Q: The target is a MerR family transcriptional regulator from Eubacteriales, possibly one domain of it: MKNFRENEIIKLTVSQFAKLHNVNKRTLHYYDEIGIFSPDYKGENGYRYYDYMQGVDFEYIKMLKELNMGLDEIKRYIDNPNEEDFKEIAEVKIKEIDQEIRTLNRRREVLEDKLNKLNKCDDLRKKNSVKVIECEEQKFFYTPFKFEDDDLKQLISHIKDVWTVDEYCKGIGSFISVDKIQRGEFEEYDGLFIEMLDDMESKNTKNTIIKPKGKYICAYHMGDWDTLPDFYDEIVEYAEENNLTLVGYSFEIGMNDFAISDMEDYITQIMIRVEENNINSVK

The starting design is a 94-residue minibinder: PSREDLRHMFIRFILHPQQQRVFFYLLQETDRIIEEKKEQGMTNEQFDQAVLDLFREVFPQLPEVPQELMEFMHELFIDVWLAADAADAAADNN

Computed backbone of the complex, before any changes:
């Protein structure tokens, strides 16, 4: 003798089915309207009911939606499921998901960089802002200045077509030659640069500049840029007092530009390569 | 201000931390307007006016930026975007 109960068809109202499957009733009405998923039973009172077992098909549709399939794609596919069509859809969606992951990773990198810079600003307000550090080689995207109208149009065109939103969100820096700094000629910077994101292949294009490996004065200017020339005089004095020769370019970038309302709070990082003066080594 | 002064002001604008965000906003909105031009068949003059209207909406919120700089930037943007649009149209027709 078997203790097996005969199964009855369990009929669910739209409200009951929506609750069971954690979905809005409006979604179920819409799926019925467009023909993607409909109740199997119709009562004499005009009410329509879902079979409990229709939940299997519904959860499958829900899964396809979670895989970024559009409703039109789901409708066409579910009418005639097959391996070849699923493979094609899956390959396209995987590529789309991979692109979204790359975009999200770039955004995370930008936020981490900005957070690190802000945390560094708190320390900088408490300490001497000029020091010598060792730096690894770094590549930047750059656009030179020539201060002609055609050069500015090329600059705008380059920024709008080549630099991604994520790259310019790290901030735009500027660079100026040590020769101009030592002559006090701050009217004509040599160009703009932007930091590369980690997942960018370094393209060996004509629009890259190298910050060489070596020793750098790392200095932090606080306040509006109108006092930058005076601050560079302090850096030149610091280099002389420490028997250092400034070489190449000064690279300037903002540390907190995205998080201030007043230029008095602005912090500019200045990086200038140095070499020790010609001190003859004995042996 | 001289033409050379306007060029220096423009470079200062795109490097200024608060104005730089406005610069990138203007880039994005001008891209949106040129796409509308392509889709709806705007004339170059209609595009020029739409971008000028955008600039006139944005720049009064920047009281330390002179009107001459706004006009200079508008001129540069129109030249860049219309040249790119003409190149796209020529490529599509070939």
């Amino acid at each position: 003798m078997k203790n097996f109960r005969e199964n009855e068809i369990i009929k669910l109202t739209v409200s009951q089915f929506a609750k069971l499957h954690n979905v809005n009733k409006r979604t179920l009405h819409y799926y019925d309207e467009i023909g993607i998923f409909s109740p199997d039973y119709k009562g004499e009172n005009g009410y329509r009911y879902y079979d409990y077992m229709q939940g299997v098909d519904f959860e499958y549709i829900k899964m396809l939606k979670e895989l970024n399939m559009g409703l039109d794609e789901i409708k066409r596919y579910i009418d005639n499921p097959n391996e070849e069509d699923f493979k094609e859809i899956a390959e396209v969606k995987i590529k789309e998901i991979d692109q979204e992951i790359r975009t999200l990773n770039r955004r995370r990198e930008v936020l981490e960089d900005k957070l690190n810079k802000l945390n560094k600003c708190d320390d900088l307000r408490k300490k001497n802002s000029v020091k010598v550090i060792e730096c690894e080689e770094q590549k930047f995207f750059y656009t030179p200045f020539k201060f002609e109208d055609d050069d500015l149009k090329q600059l705008i065109s380059h920024i709008k077509d080549v630099w991604t939103v994520d790259e310019y969100c790290k901030g735009i820096g500027s660079f100026i030659s040590v020769d101009k700094i030592q002559r006090g000629e701050f009217e004509e910077y040599d160009g703009l640069f932007i930091e590369m994101l980690d997942d960018m292949e370094s393209k060996n294009t004509k629009n890259t500049i190298i910050k060489p490996k070596g020793k750098y004065i790392c200095a932090y200017h606080m306040g509006d840029w109108d006092t930058l020339p005076d601050f560079y005089d302090e850096i030149v004095e610091y280099a002389e007092e420490n028997n250092l020769t400034l070489v190449g370019y000064s690279f300037e970038i903002g540390m907190n530009d995205f998080a201030i309302s007043d230029m008095e709070d602005y912090i500019t990082q200045i990086m200038i390569r140095v070499e020790e003066n010609n001190i003859n080594s004995v042996k | 201000p001289s033409r050379e002064d306007l060029r220096h002001m423009f470079i200062r604008f795109i490097l200024h931390p608060q104005q730089q965000r406005v610069f990138f906003y203007l880039l994005q909105e001008t891209d949106r307007i040129i796409e509308e031009k392509k889709e709806q068949g705007m004339t170059n003059e209609q595009f020029d006016q739409a971008v000028l209207d955008l600039f006139r909406e944005v720049f009064p919120q920047l009281p330390e930026v002179p009107q001459e700089l706004m006009e200079f930037m508008h001129e540069l943007f129109i030249d860049v975007w219309l040249a790119a649009d003409a190149a796209d149209a020529a490529a599509d027709n070939n």

Where do they meet?

A: The binder's first, second and fourth helices cover a largely hydrophobic target surface that includes Leu152, Ile156, Ile172 and Trp225, with charged residues such as Asp149 and Lys153 nearby. Every structure and binding effect described here is computed, not measured.

Q: Each round builds on the best design so far. What does methionine in place of the binder's His16 do?

A: It ranks far lower. His16, in the loop after the first helix, rests against the target's Trp225 and Met263. With methionine, the calculation finds no reliable placement for the binder. A flat ring may suit those neighbors better than a flexible chain. His16 stays.

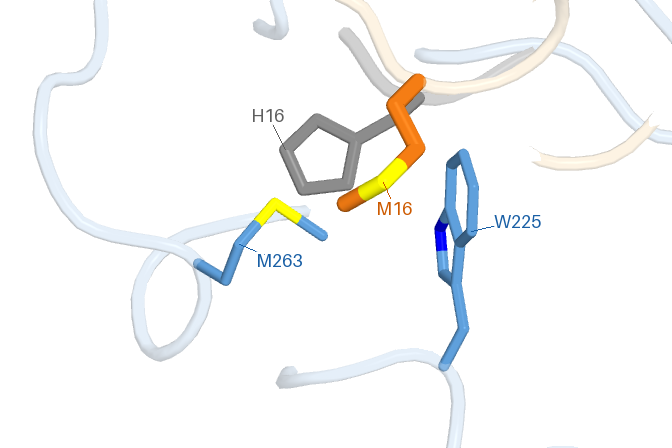
Methionine in place of His16 near the target's Trp225 and Met263, with the old side chain gray, the new one orange and target residues blue. Only one of the repeated predictions is pictured each time, with dashes for its possible hydrogen bonds; the discussion ignores those that don't recur across predictions.

Q: And leucine in place of Phe24, in the second helix?

A: That scores below the starting design. Phe24 touches the target's Tyr168 and Ile172, whereas leucine reaches only Tyr168. The smaller side chain probably leaves this hydrophobic patch less well covered, so phenylalanine remains.

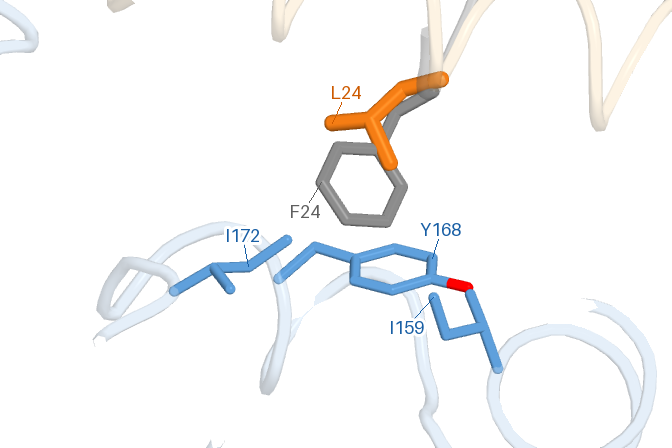
Leucine in place of Phe24, with the target's Ile159, Tyr168 and Ile172.

Q: How does lysine in place of Phe77, in the fourth helix, fare?

A: The calculation strongly disfavors it. Phe77 lies against the target's Ile156, and the lysine variant has no dependable bound arrangement. Burying a charge against a hydrocarbon side chain is costly, which is a likely reason. The substitution is dropped.

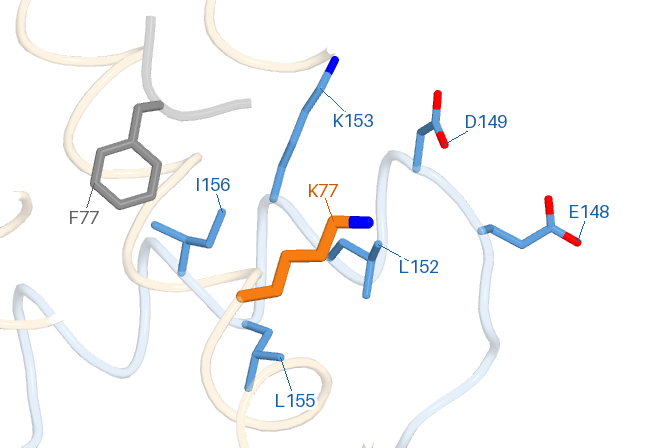
Lysine in place of Phe77, overlaid on the earlier design's pose, with target residues including Leu152, Lys153 and Ile156.

Q: What about isoleucine in place of Arg3 together with aspartate in place of Phe72?

A: The pair ranks far lower and is discarded. Arg3, in the first helix, forms a salt bridge with the target's Asp149, while Phe72, in the fourth, leans on the target's Leu152. The variant cannot be placed with confidence. Losing a charge pair and putting an acid beside leucine could each hurt, but this round cannot separate them.

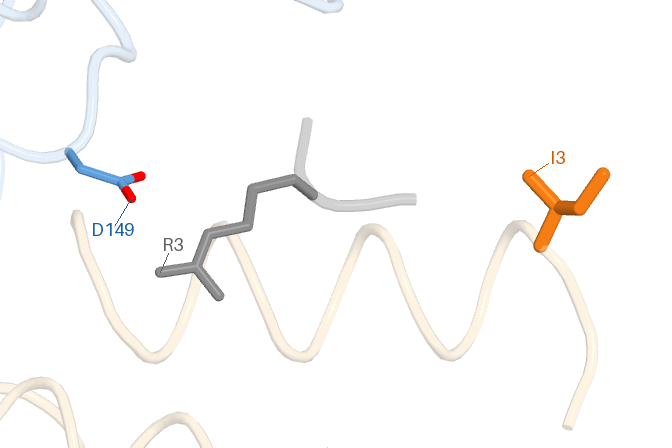
Isoleucine in place of Arg3, overlaid on the earlier design's pose, with the target's Asp149.

Q: What happens with phenylalanine in place of Ile14, in the first helix?

A: It is expected to hurt badly. Ile14 only grazes the target's Leu155 and Leu192, yet phenylalanine leaves the binder's position uncertain. Light contact need not mean spare room, and the rigid ring may simply not fit. Ile14 is retained.

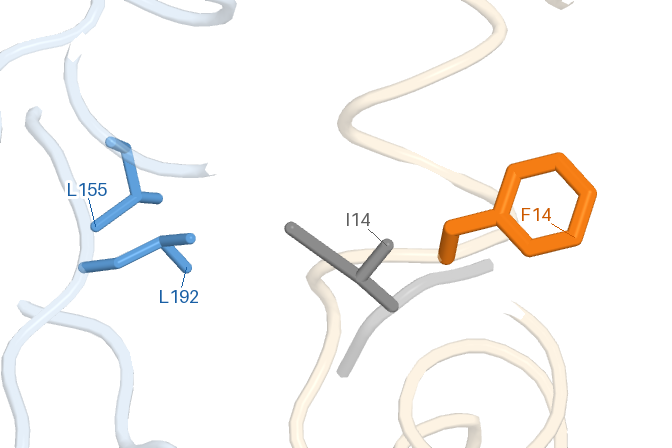
Phenylalanine in place of Ile14, with the target's Leu155 and Leu192.

Q: And lysine in place of His8, along with phenylalanine in place of Gln18?

A: This ranks higher, and both substitutions enter the best design so far. In the first helix, Lys8 meets the target's Phe147 just as histidine does. In the second, Gln18 merely brushes the target's Ile260 and Ser261, while Phe18 settles against both, plus Asp262 and Met263. That broader packing is a plausible source of the gain, though neither substitution is assessed alone.

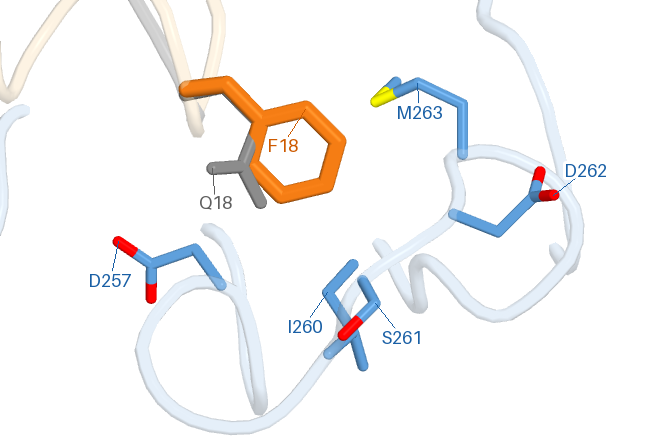
Phenylalanine in place of Gln18, with the target's Asp257, Ile260, Ser261, Asp262 and Met263.

Q: What does proline in place of Leu27, in the second helix, do?

A: It scores far below the best design so far. Leu27 has only glancing contact with the target's Ile156, Ile159 and Lys160, but the proline variant yields no trustworthy complex. Proline lacks the backbone hydrogen that helical bonding needs, so it may distort the binder itself. Leucine stays.

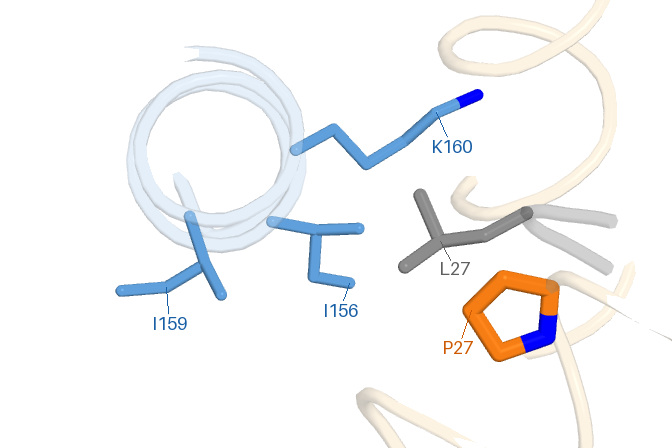
Proline in place of Leu27, with the target's Ile156, Ile159 and Lys160.

Q: How about glutamate in place of Asp79, in the fourth helix?

A: The ranking is essentially unchanged. Either acid lies against the target's Lys153 and forms a salt bridge with it, so the extra length seems to matter little. The binder's Phe24 also picks up the target's Ile159, without evident benefit. Asp79 is kept.

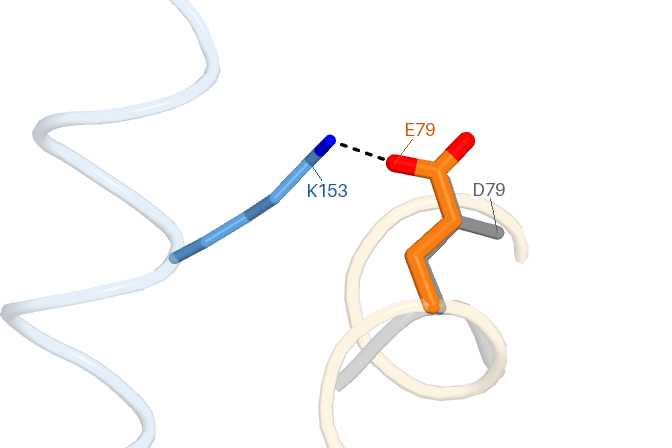
Glutamate in place of Asp79, with the target's Lys153.

Q: And arginine in place of Gln20, in the second helix?

A: The calculation favors it, and it is carried forward. Gln20 scarcely reaches the target's Ile172 and Asp257. Arginine presses against Ile172 and hydrogen-bonds to its backbone, suggesting that a long side chain tipped with donors suits this spot.

Other contacts shift too. The binder's Ile14 and Leu15 gain the target's Phe145, and Leu15 trades the target's Ser174 for Tyr189, while the binder's Arg7 and Lys8 leave the target's Phe147. The hydrogen bond may therefore be only part of the explanation.

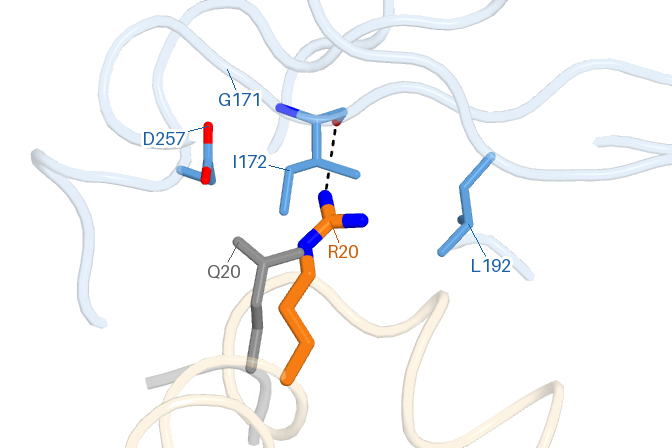
Arginine in place of Gln20, with the target's Gly171, Ile172, Leu192 and Asp257.

Q: What comes of tryptophan in place of Ile14?

A: It ranks far lower, so isoleucine remains. Ile14 now sits against the target's Phe145 and Leu192. Tryptophan keeps Leu192 and reaches Ile159 but loses Phe145, and a new salt bridge from the binder's Arg7 to the target's Asp150 does not compensate. With both aromatic replacements disfavored, this position appears to have little tolerance for bulk.

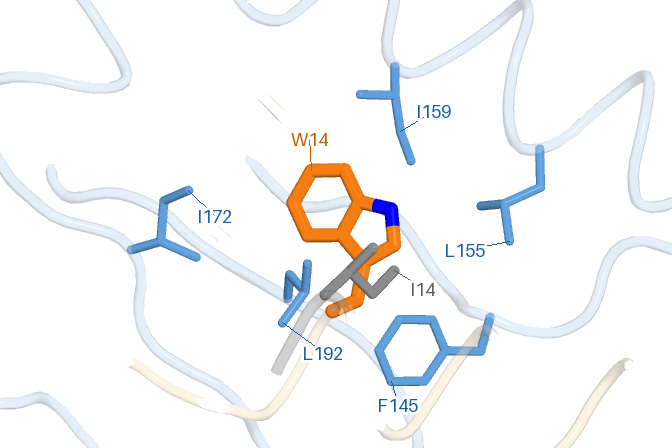
Tryptophan in place of Ile14, with target residues including Phe145, Ile159 and Leu192.

Q: What about leucine in place of Trp81, in the fourth helix?

A: The two designs score about level. Trp81 covers the target's Ile156 and Lys160, and leucine keeps only Lys160. A salt bridge appears between the binder's Asp31 and that lysine, perhaps offsetting the loss. The best design so far keeps tryptophan.

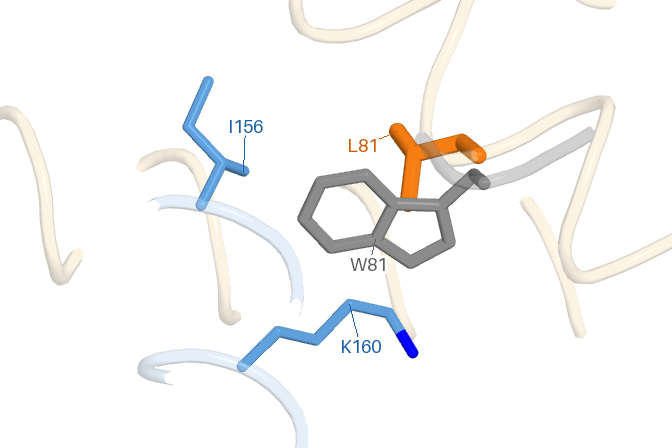
Leucine in place of Trp81, with the target's Ile156 and Lys160.

Q: And aspartate in place of Trp81?

A: That is strongly disfavored and is set aside. Aspartate makes no lasting contact with the target, and the binder's Leu76 loses the target's Lys153. The same Asp31 salt bridge appears, so it is not enough on its own. Since leucine is tolerated, position 81 probably needs hydrophobic character more than tryptophan specifically.

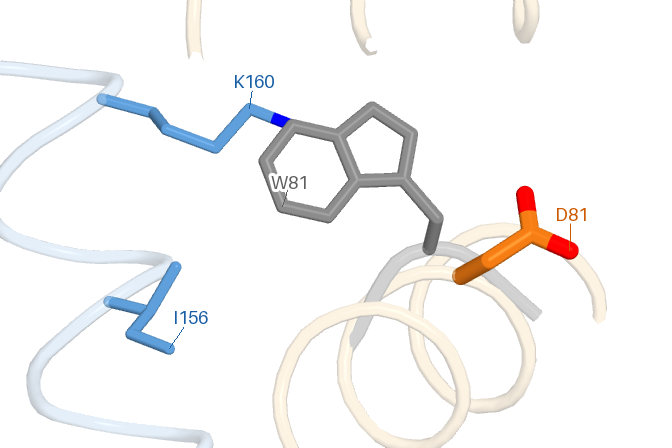
Aspartate in place of Trp81, with the target's Ile156 and Lys160.

Q: How does lysine in place of Asp79 compare?

A: It ranks lower. Lysine still touches the target's Lys153, but the salt bridge is gone and two positive charges are now neighbors. Given that glutamate is tolerated, negative charge seems to be what counts here. Asp79 stays.

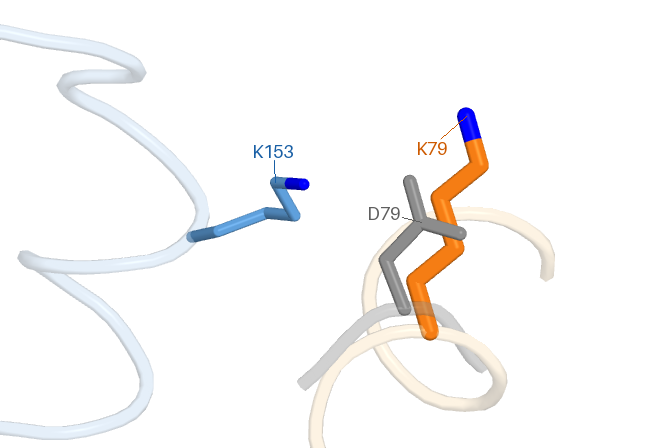
Lysine in place of Asp79, with the target's Lys153.

Q: What does serine in place of Leu15, in the first helix, do?

A: It scores above the best design so far and is adopted. Leu15 contacts the target's Phe145, Tyr189 and Trp225, and serine keeps the latter two. The target's Glu188 gains a salt bridge with the binder's Arg7 and packing with Lys8, though it also comes near the like charge of Glu4. Meanwhile the binder's Ile14, Pro17 and Phe18 lose the target's Leu192, Met263 and Ser261, respectively. A smaller side chain may let the helix settle differently, but these mixed changes do not clearly explain the gain.

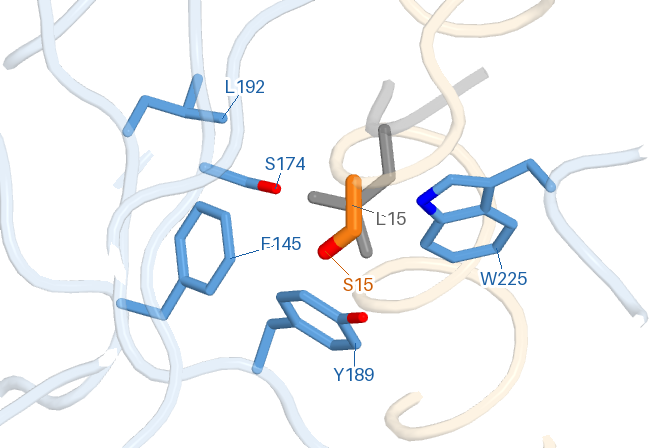
Serine in place of Leu15, with the target's Phe145, Ser174, Tyr189, Leu192 and Trp225.

Q: Which design is best overall?

A: The one with lysine in place of His8, serine in place of Leu15, phenylalanine in place of Gln18 and arginine in place of Gln20. It ranks far higher than the start, and its interface is predicted with confidence.

Its sequence is: PSREDLRKMFIRFISHPFQRRVFFYLLQETDRIIEEKKEQGMTNEQFDQAVLDLFREVFPQLPEVPQELMEFMHELFIDVWLAADAADAAADNN

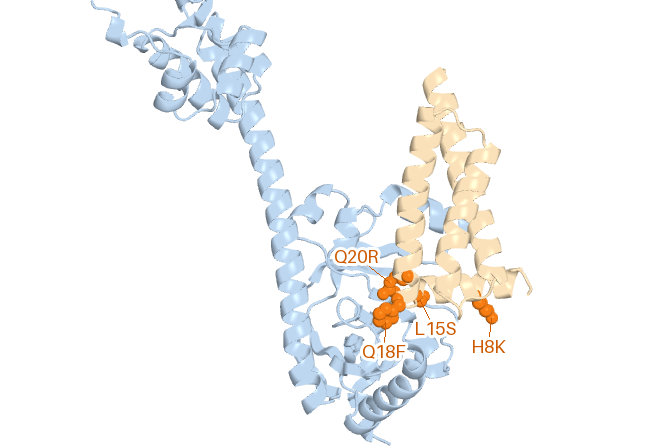
The whole final complex, with the target pale blue, the binder pale orange and side chains that differ from the start as orange spheres.

Q: So what does this target want from a binder?

A: The predictions favor hydrophobic coverage, with the binder's Phe24 on the target's Tyr168 and Ile172, Phe77 on the target's Ile156, and tryptophan or leucine at position 81 beside the target's Lys160. They also favor keeping the binder's His16 against the target's Trp225 and Met263, and Ile14 against its Phe145.

Among polar side chains, they prefer arginine at binder position 20 to reach the backbone of the target's Ile172, an acid at 79 facing the target's Lys153, and serine over leucine at 15. The binder's Phe18, beside the target's Ile260 and Met263, is favored jointly with Lys8.

Aromatic bulk at binder position 14, methionine at 16, leucine at 24, proline at 27, lysine at 77 or 79 and aspartate at 81 are all expected to hurt, as is isoleucine at 3 combined with aspartate at 72.